How does a binder grip a surface where greasy and charged side chains lie side by side? The target, fructose-6-phosphate aldolase from Bacteroidota (possibly one domain of it), poses this problem with strands that expose aromatic rings, aliphatic groups and backbone edges among lysines and arginines. The binder is a nanobody. Every structure and binding outcome here comes from computation, not measurement.

Target: MYILKVKGKAKIPDYIQIRDDNFVLVAYFRADRPLKNIEKFGFEGKEEALEALIKELPFGKPQKLEL

Starting nanobody: EVQLVESGGGLVQAGGSLRLFCAASGFTFSNYDVAWLRQAPGKRREWVAYIDLDGNPAYADSVRDRFTISRDNAKNTVSLQMNSLKPEDTAIYFCAAIKRIIVDEVVSGSDLEHWGQGTQVTVSS

Co-folded model of the target and the binder:
């Protein structure tokens, strides 16, 4: 899977895209919110690690997600 | 009907240049981020370049300084200028557009994005 942080504009916050190995969109959510109910996307027990990763992500560059 | 159509692919000598275009019909790019991806024979699809709705670009390290992504919202197109082409740039190139929406929850769904069918680029030595 891949993770991509996209820069917000004006009143639109920054967003996160989770994409599969073919870059098909799996999940789309705000970068500035706690990661509640993310477990159904395969991240149960990894919410803190994912939140920490999101803070360090560059904008616009997909990165391999291996949590 | 909503469509993305890639064009500008072809055969080019190593060191040469090509310009790809991604044209939208049935919708406008103004609220979309756009990416170029590519898939070489026998390999996984890989990300190449991205341009946000404000025109800020980002590139894969393998193409940085050789490829330039740009958008023209008036013509409803995104383009990829590819310079200094190498045989390893040989692939089918796809464009994809994802709509920016405001949501307060985690969402999933293919209706946020559109994909083209691809255009072939072949770089010969």
């Amino acid at each position: 899977m891949y993770i991509l942080k996209v820069k917000g504009k004006a009143k639109i916050p920054d967003y996160i895209q989770i994409r599969d190995d073919n870059f098909v969109l799996v999940a789309y959510f705000r970068a500035d919110r706690p990661l509640k109910n993310i477990e159904k996307f395969g991240f149960e027990g990894k919410e803190e690690a994912l939140e920490a990763l999101i803070k360090e992500l560059p904008f616009g560059k997909p990165q391999k997600l291996e949590l | 009907e909503v469509q993305l159509v890639e064009s500008g692919g072809g055969l080019v000598q190593a060191g040469g240049s090509l310009r790809l275009f991604c044209a939208a019909s049935g919708f406008t790019f103004s609220n979309y981020d756009v990416a170029w991806l590519r898939q070489a024979p026998g390999k996984r699809r890989e990300w190449v370049a991205y341009i946000d709705l404000d025109g800020n670009p980002a590139y894969a390290d393998s193409v940085r300084d050789r490829f330039t992504i740009s958008r023209d919202n008036a013509k409803n197109t995104v383009s990829l200028q590819m310079n200094s082409l190498k045989p390893e740039d040989t692939a089918i190139y796809f464009c994809a557009a994802i709509k920016r929406i405001i949501v307060d929850e985690v969402v999933s769904g293919s209706d946020l994005e559109h994909w083209g069918q691809g255009t072939q680029v072949t770089v010969s030595s």

Numbering runs sequentially along each chain, not by an antibody scheme. Each step makes swaps in the parent sequence, the best nanobody so far, which changes only when a variant improves on it.

## Step 1

Q: Is Arg100Asn, in CDR3, a predicted improvement over the parent sequence?

A: No, it's a setback. Arginine rests against target Val6 and hydrogen-bonds to the target's Lys7 backbone. Asparagine may be too short to do this, though the variant cannot be placed reliably.

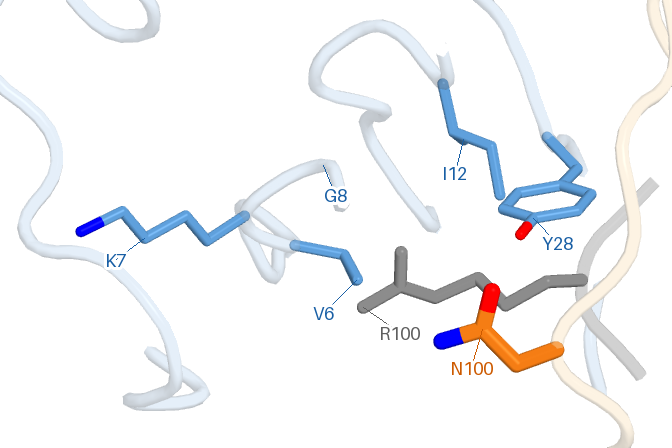
Arg100Asn near target Val6 and Lys7, with the old side chain gray, the new orange and the target blue. Each close-up shows one of several predicted models, with close polar atoms joined by dashes; the text counts only contacts that most of the models share.

## Step 2

Q: Would the nanobody bind better or worse after Val106Trp + Val107Ile?

A: Neither, it is predicted to be similar. Tryptophan keeps valine's contacts with target Phe29, Ile38 and Phe41 and adds Ala27 and Lys36. Isoleucine preserves the backbone pairing with target Tyr28. The extra bulk brings no evident benefit.

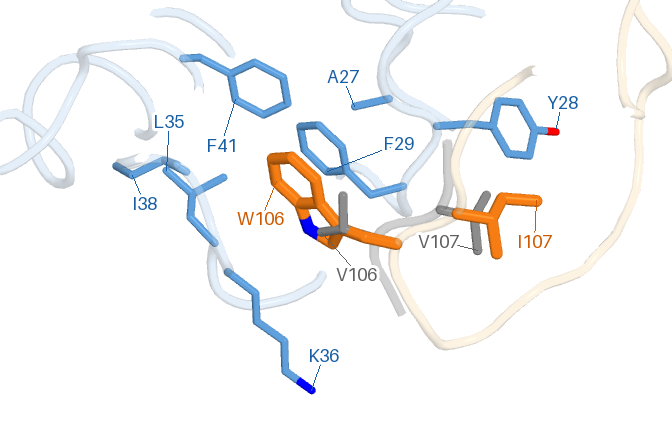
Val106Trp + Val107Ile beside target Tyr28, Phe29, Ile38 and Phe41.

## Step 3

Q: Up, down or flat: how does Ile101Pro + Leu112Asp affect predicted binding?

A: Flat. Proline, lacking an amide hydrogen, loses a backbone hydrogen bond to target Tyr28, and aspartate gives up leucine's contacts with target Leu25 and Tyr28. New contacts elsewhere may compensate.

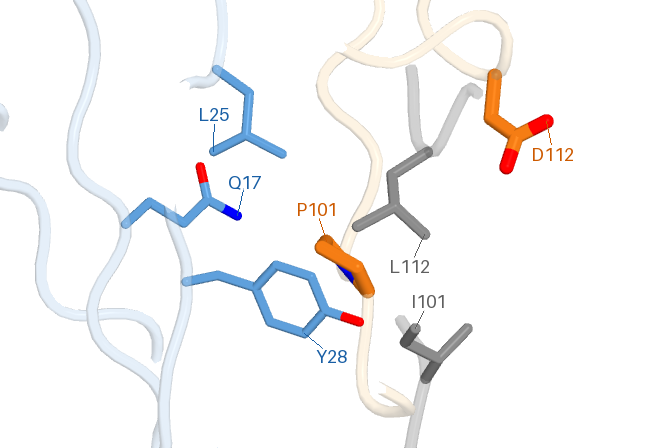
Ile101Pro + Leu112Asp with target Gln17, Leu25 and Tyr28.

## Step 4

Q: Does Ile98Val + Val106Asp improve on the parent sequence?

A: Yes, it is a predicted improvement, and both swaps carry forward. Val98 keeps only target Tyr28, dropping Gln17 and Leu25. Asp106 leaves the hydrophobic patch for target Lys36, while framework Arg45 and Trp47 of the binder pick up contacts. Neither swap can be credited alone.

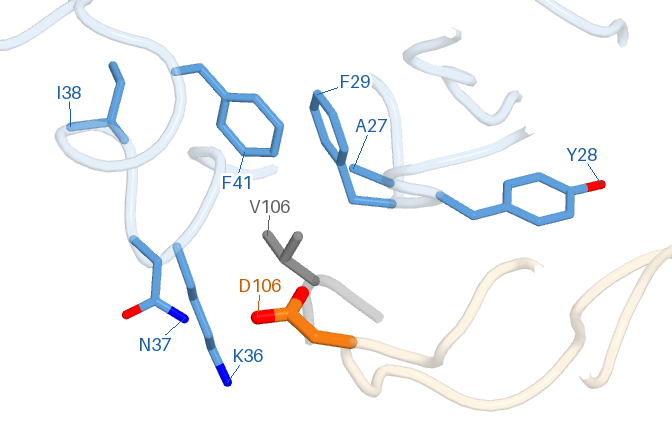
Val106Asp among target Phe29, Lys36, Ile38 and Phe41.

## Step 5

Q: Is binding expected to be better or worse after Gly109Asp + Glu113Ala?

A: Far worse. Binder Glu113 forms a salt bridge with target Arg19 and a hydrogen bond to the backbone of target Leu25, which binder Gly109 only grazes. Alanine can make neither bond, and no dependable pose emerges.

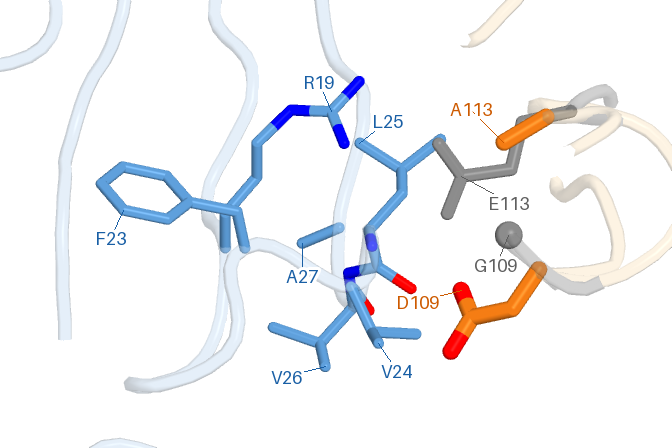
Gly109Asp + Glu113Ala laid onto the earlier pose, near target Arg19 and Leu25.

## Step 6

Q: Does Tyr59Phe + Asp104Asn send predicted binding up, down or nowhere?

A: Down. Neutral Asn104 still touches target Arg30 but loses the salt bridge to Arg33. Binder position 59, in CDR2, hardly meets the target either way, so the lost charge is the likelier cause.

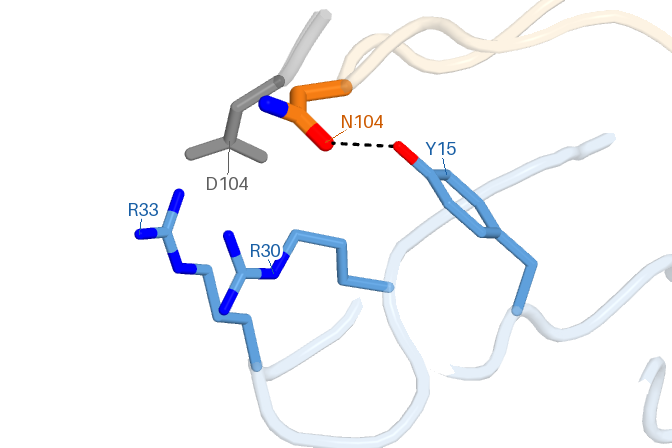
Asp104Asn beside target Tyr15, Arg30 and Arg33.

## Step 7

Q: Is Val98Leu + Ile101Pro an improvement in modelled binding?

A: No, it loses ground. Leucine adds target Gln17 and Leu25, and proline keeps target Tyr15 and Tyr28, but binder Arg45 loses its hold on target Asn22 and Phe23. Extra local packing may come at the framework's expense.

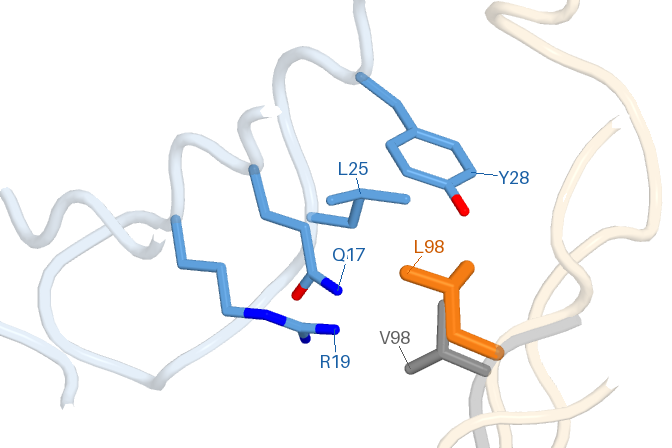
Val98Leu with target Gln17, Leu25 and Tyr28.

## Step 8

Q: Would the nanobody bind better or worse after Glu113Ala alone?

A: Far worse, by prediction. The salt bridge to target Arg19 and the bond to the Leu25 backbone vanish, and the nanobody shifts position. This isolates the glutamate, whose carboxylate appears to anchor the pose.

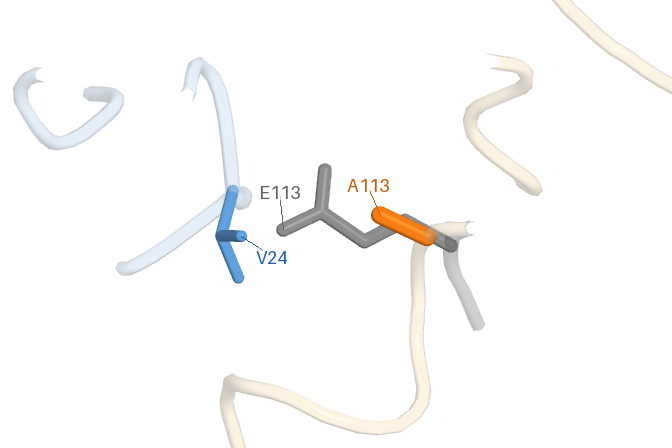
Glu113Ala near target Val24, with the old binder laid onto the new pose.

## Step 9

Q: Up, down or flat: what does Ile101Asp + Ile102Tyr do to computed binding?

A: Down. Asp101 makes a backbone hydrogen bond to target Tyr28 but gives up isoleucine's packing against Tyr15 and Tyr28. Tyr102 trades target Ile12 for Pro13. A charge may suit those aromatic rings poorly, though either swap could be responsible.

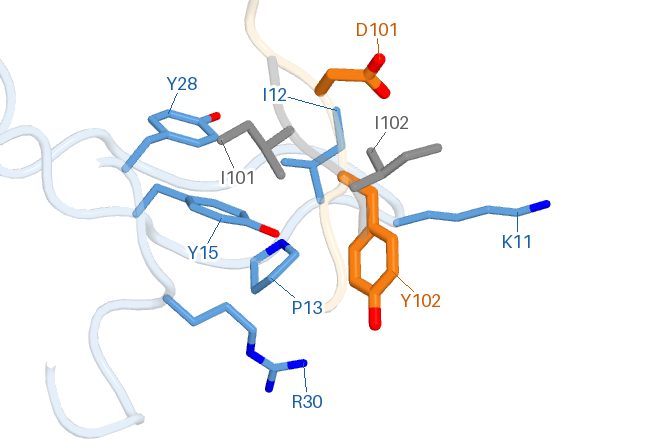
Ile101Asp + Ile102Tyr near target Ile12, Pro13, Tyr15 and Tyr28.

## Step 10

Q: Does Leu53Phe + Ile101Val improve on the parent sequence?

A: Yes, predicted binding improves, and both swaps are kept. In CDR2, Phe53 reaches target Ile12, where leucine had no stable contact. Val101 lets go of target Tyr15 but stays against Tyr28 and gains a backbone hydrogen bond to it. Either change could help.

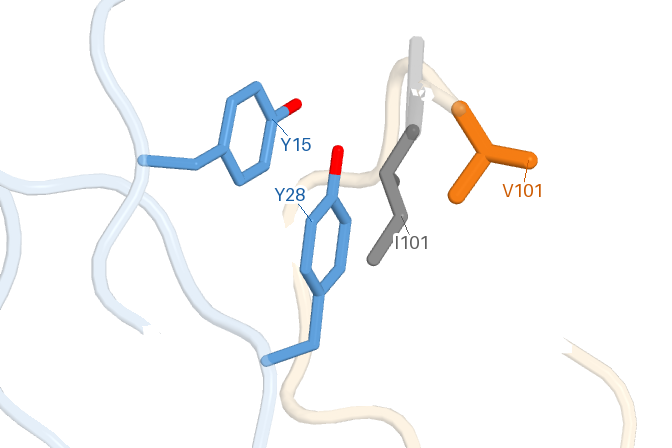
Ile101Val beside target Tyr15 and Tyr28.

## Step 11

Q: Would the nanobody bind better or worse after Arg100Leu?

A: Far worse, in the model. Leucine retains contact with target Ile12 but loses Val6 and the hydrogen bond to the Lys7 backbone. A greasy side chain apparently cannot replace arginine's reach and polar tip.

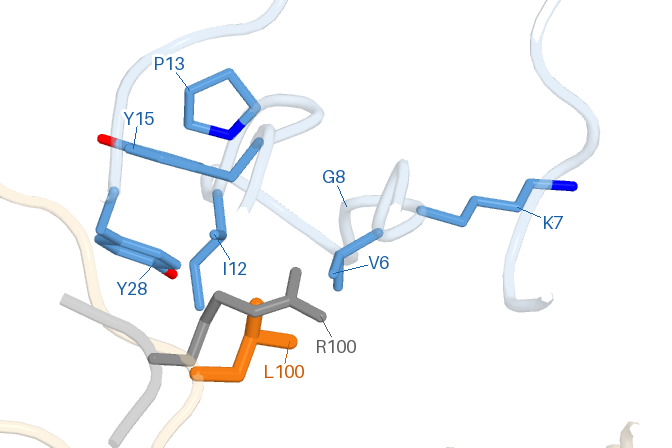
Arg100Leu with target Val6, Lys7 and Ile12.

## Step 12

Q: Is predicted binding up, down or flat with Arg100Lys + Leu112Ala?

A: Down. Lysine keeps the charge and the bond to target Lys7, yet no longer lies against Val6 or Ile12. Alanine loses most of leucine's contact with target Leu25 and Tyr28. Both packing losses may contribute.

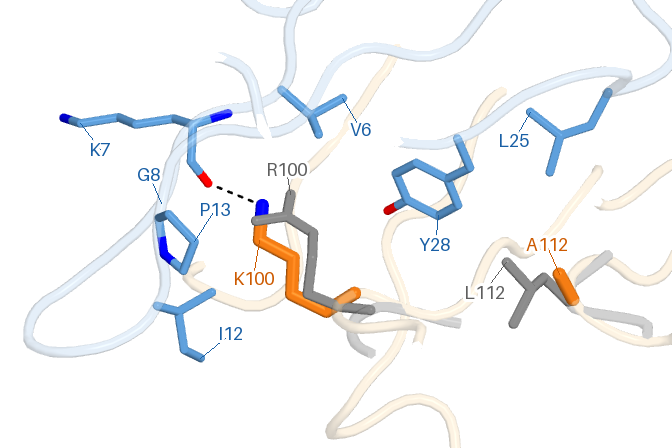
Arg100Lys + Leu112Ala near target Val6, Lys7, Leu25 and Tyr28.

## Step 13

Q: Is Arg100Asp + Val101Ile a predicted improvement?

A: No, it's a large setback. The variant has no trustworthy pose to inspect. Earlier parent sequences tolerate Ile101, so suspicion falls on the short, acidic Asp100, whose side chain cannot donate arginine's hydrogen bond to target Lys7.

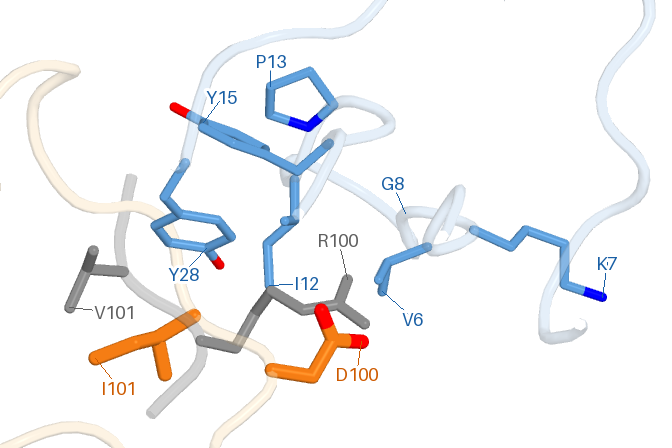
Arg100Asp + Val101Ile with target Val6, Lys7 and Tyr28.

## Step 14

Q: Is binding expected to be better or worse after Asp106Val?

A: Better, and this return to the starting residue carries forward. Valine keeps target Phe29, Leu35 and Lys36, pairs backbone to backbone with Lys36, and regains Ile38 and Phe41. The patch seems to prefer a nonpolar partner, which suggests that step 4 gains despite its aspartate.

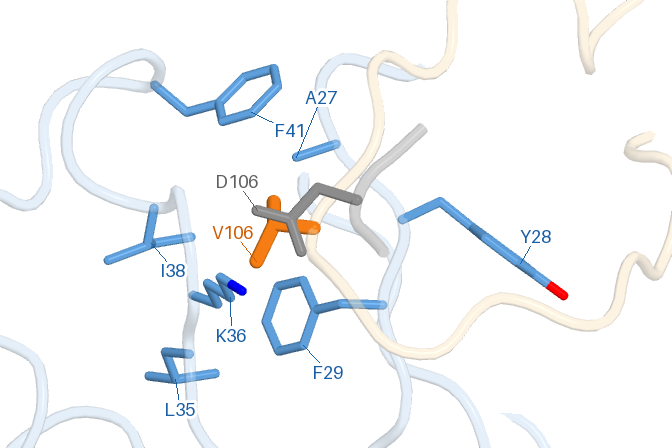
Asp106Val among target Phe29, Leu35, Lys36, Ile38 and Phe41.

## Step 15

Q: Up, down or flat: how does Phe53Tyr + Val107Gly affect modelled binding?

A: Down. Tyr53 stays on target Ile12 and adds a hydrogen bond to the Lys9 backbone. Gly107 loses both packing and backbone pairing with target Tyr28, perhaps because glycine holds an extended shape less readily than valine.

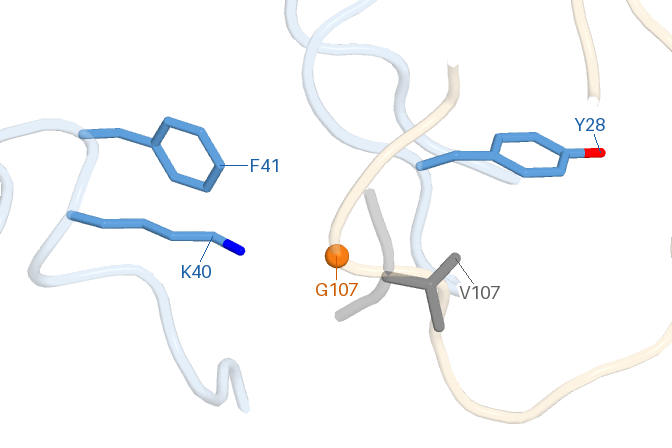
Val107Gly near target Tyr28, Lys40 and Phe41.

## Step 16

Q: Does Arg100Gln + Ser108Leu improve on the parent sequence?

A: No, predicted binding falls sharply. Glutamine hydrogen-bonds to target Tyr28 but abandons Val6, Lys7 and Ile12. Leu108 only brushes target Phe41, where serine sits snugly. The result fits the other Arg100 replacements, though leucine may share the blame.

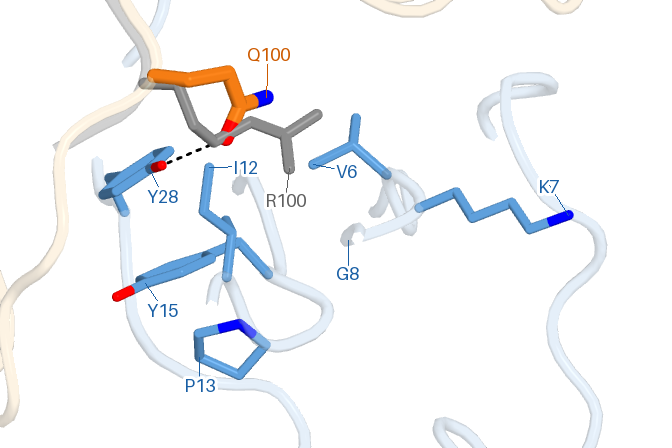
Arg100Gln with target Val6, Lys7, Ile12 and Tyr28.

## Step 17

Q: After Val98Leu + Glu113Ala, would the nanobody bind better or worse?

A: Far worse, as computed. Alanine again loses target Arg19 and Leu25, and the pose moves, with Leu98 meeting target Phe23 instead of Gln17 and Leu25. Given step 8, the missing glutamate is probably explanation enough.

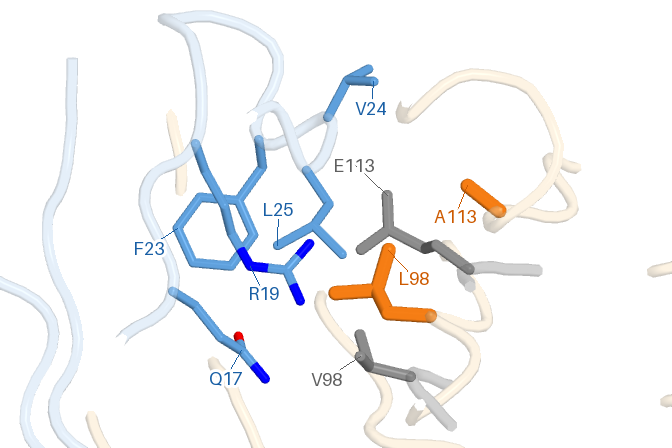
Val98Leu + Glu113Ala near target Gln17, Arg19, Phe23 and Leu25.

## Step 18

Q: Is predicted binding up, down or flat with Val101Pro + Val107Gly?

A: Down. Proline touches target Tyr15 and Tyr28 but loses the backbone hydrogen bonds to both, while glycine releases Tyr28 entirely. Together they seem to loosen CDR3 from the target's strands.

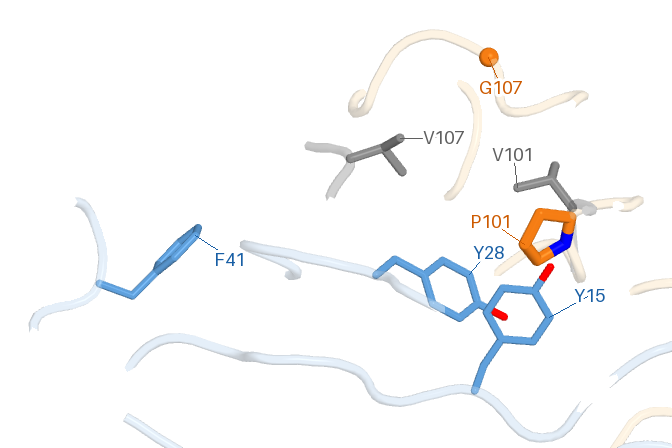
Val101Pro + Val107Gly beside target Tyr15, Tyr28 and Phe41.

## Step 19

Q: Is Asp33Tyr, in CDR1, a predicted improvement?

A: No, it's a move backward. Aspartate scarcely reaches the target, whereas tyrosine contacts target Val6 and bonds to the Lys7 backbone. However, binder Arg100 loses target Val6, and binder Phe53 loses target Ile12. The ring may be crowding a site already well served.

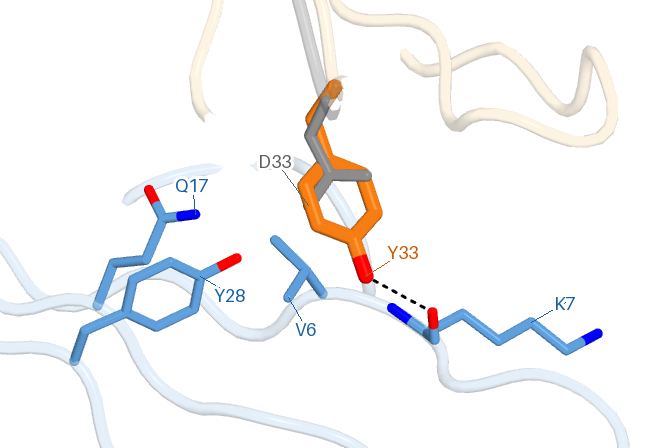
Asp33Tyr with target Val6, Lys7, Gln17 and Tyr28.

## What this target wants

The best design is the parent sequence from step 14. It carries Leu53Phe + Ile98Val + Ile101Val and is predicted to bind far better than the start.

Final nanobody: EVQLVESGGGLVQAGGSLRLFCAASGFTFSNYDVAWLRQAPGKRREWVAYIDFDGNPAYADSVRDRFTISRDNAKNTVSLQMNSLKPEDTAIYFCAAVKRVIVDEVVSGSDLEHWGQGTQVTVSS

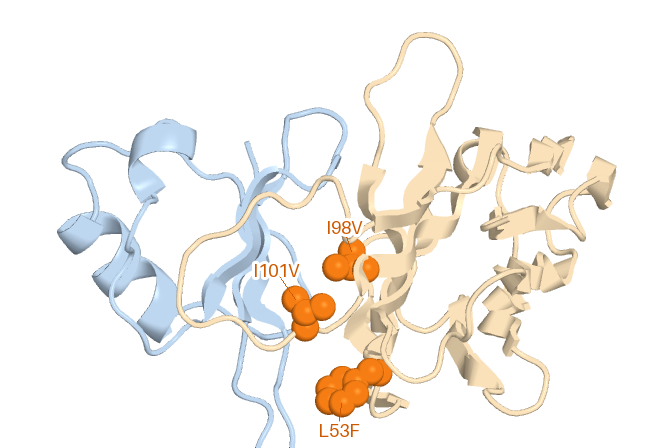
The final complex, with the target pale blue, the binder pale orange and side chains that differ from the start as orange spheres.

The predictions favor two charged anchors in CDR3. Arg100 spans target Val6 and Ile12 while bonding to the Lys7 backbone, and Glu113 engages target Arg19 and Leu25. Every variant replacing either fares worse. An acid at binder position 104, facing target Arg30 and Arg33, also seems useful.

Around these anchors, the predictions favor compact nonpolar residues. Binder Val101 and Val107 combine packing with backbone bonds to target Tyr28, and binder Val106 covers the target's Phe29, Ile38 and Phe41 patch. Val98, Phe53 and Val101 belong to the favored design, though each arrives with a second swap. The binder's framework Leu37, Arg45, Trp47 and Trp115 surround target Phe23 but go untested.

The changes to avoid are removing either anchor, glycine at 107, a charge at 106 and probably 101, and a large ring at 33. Added bulk or an extra contact does not by itself improve predicted binding.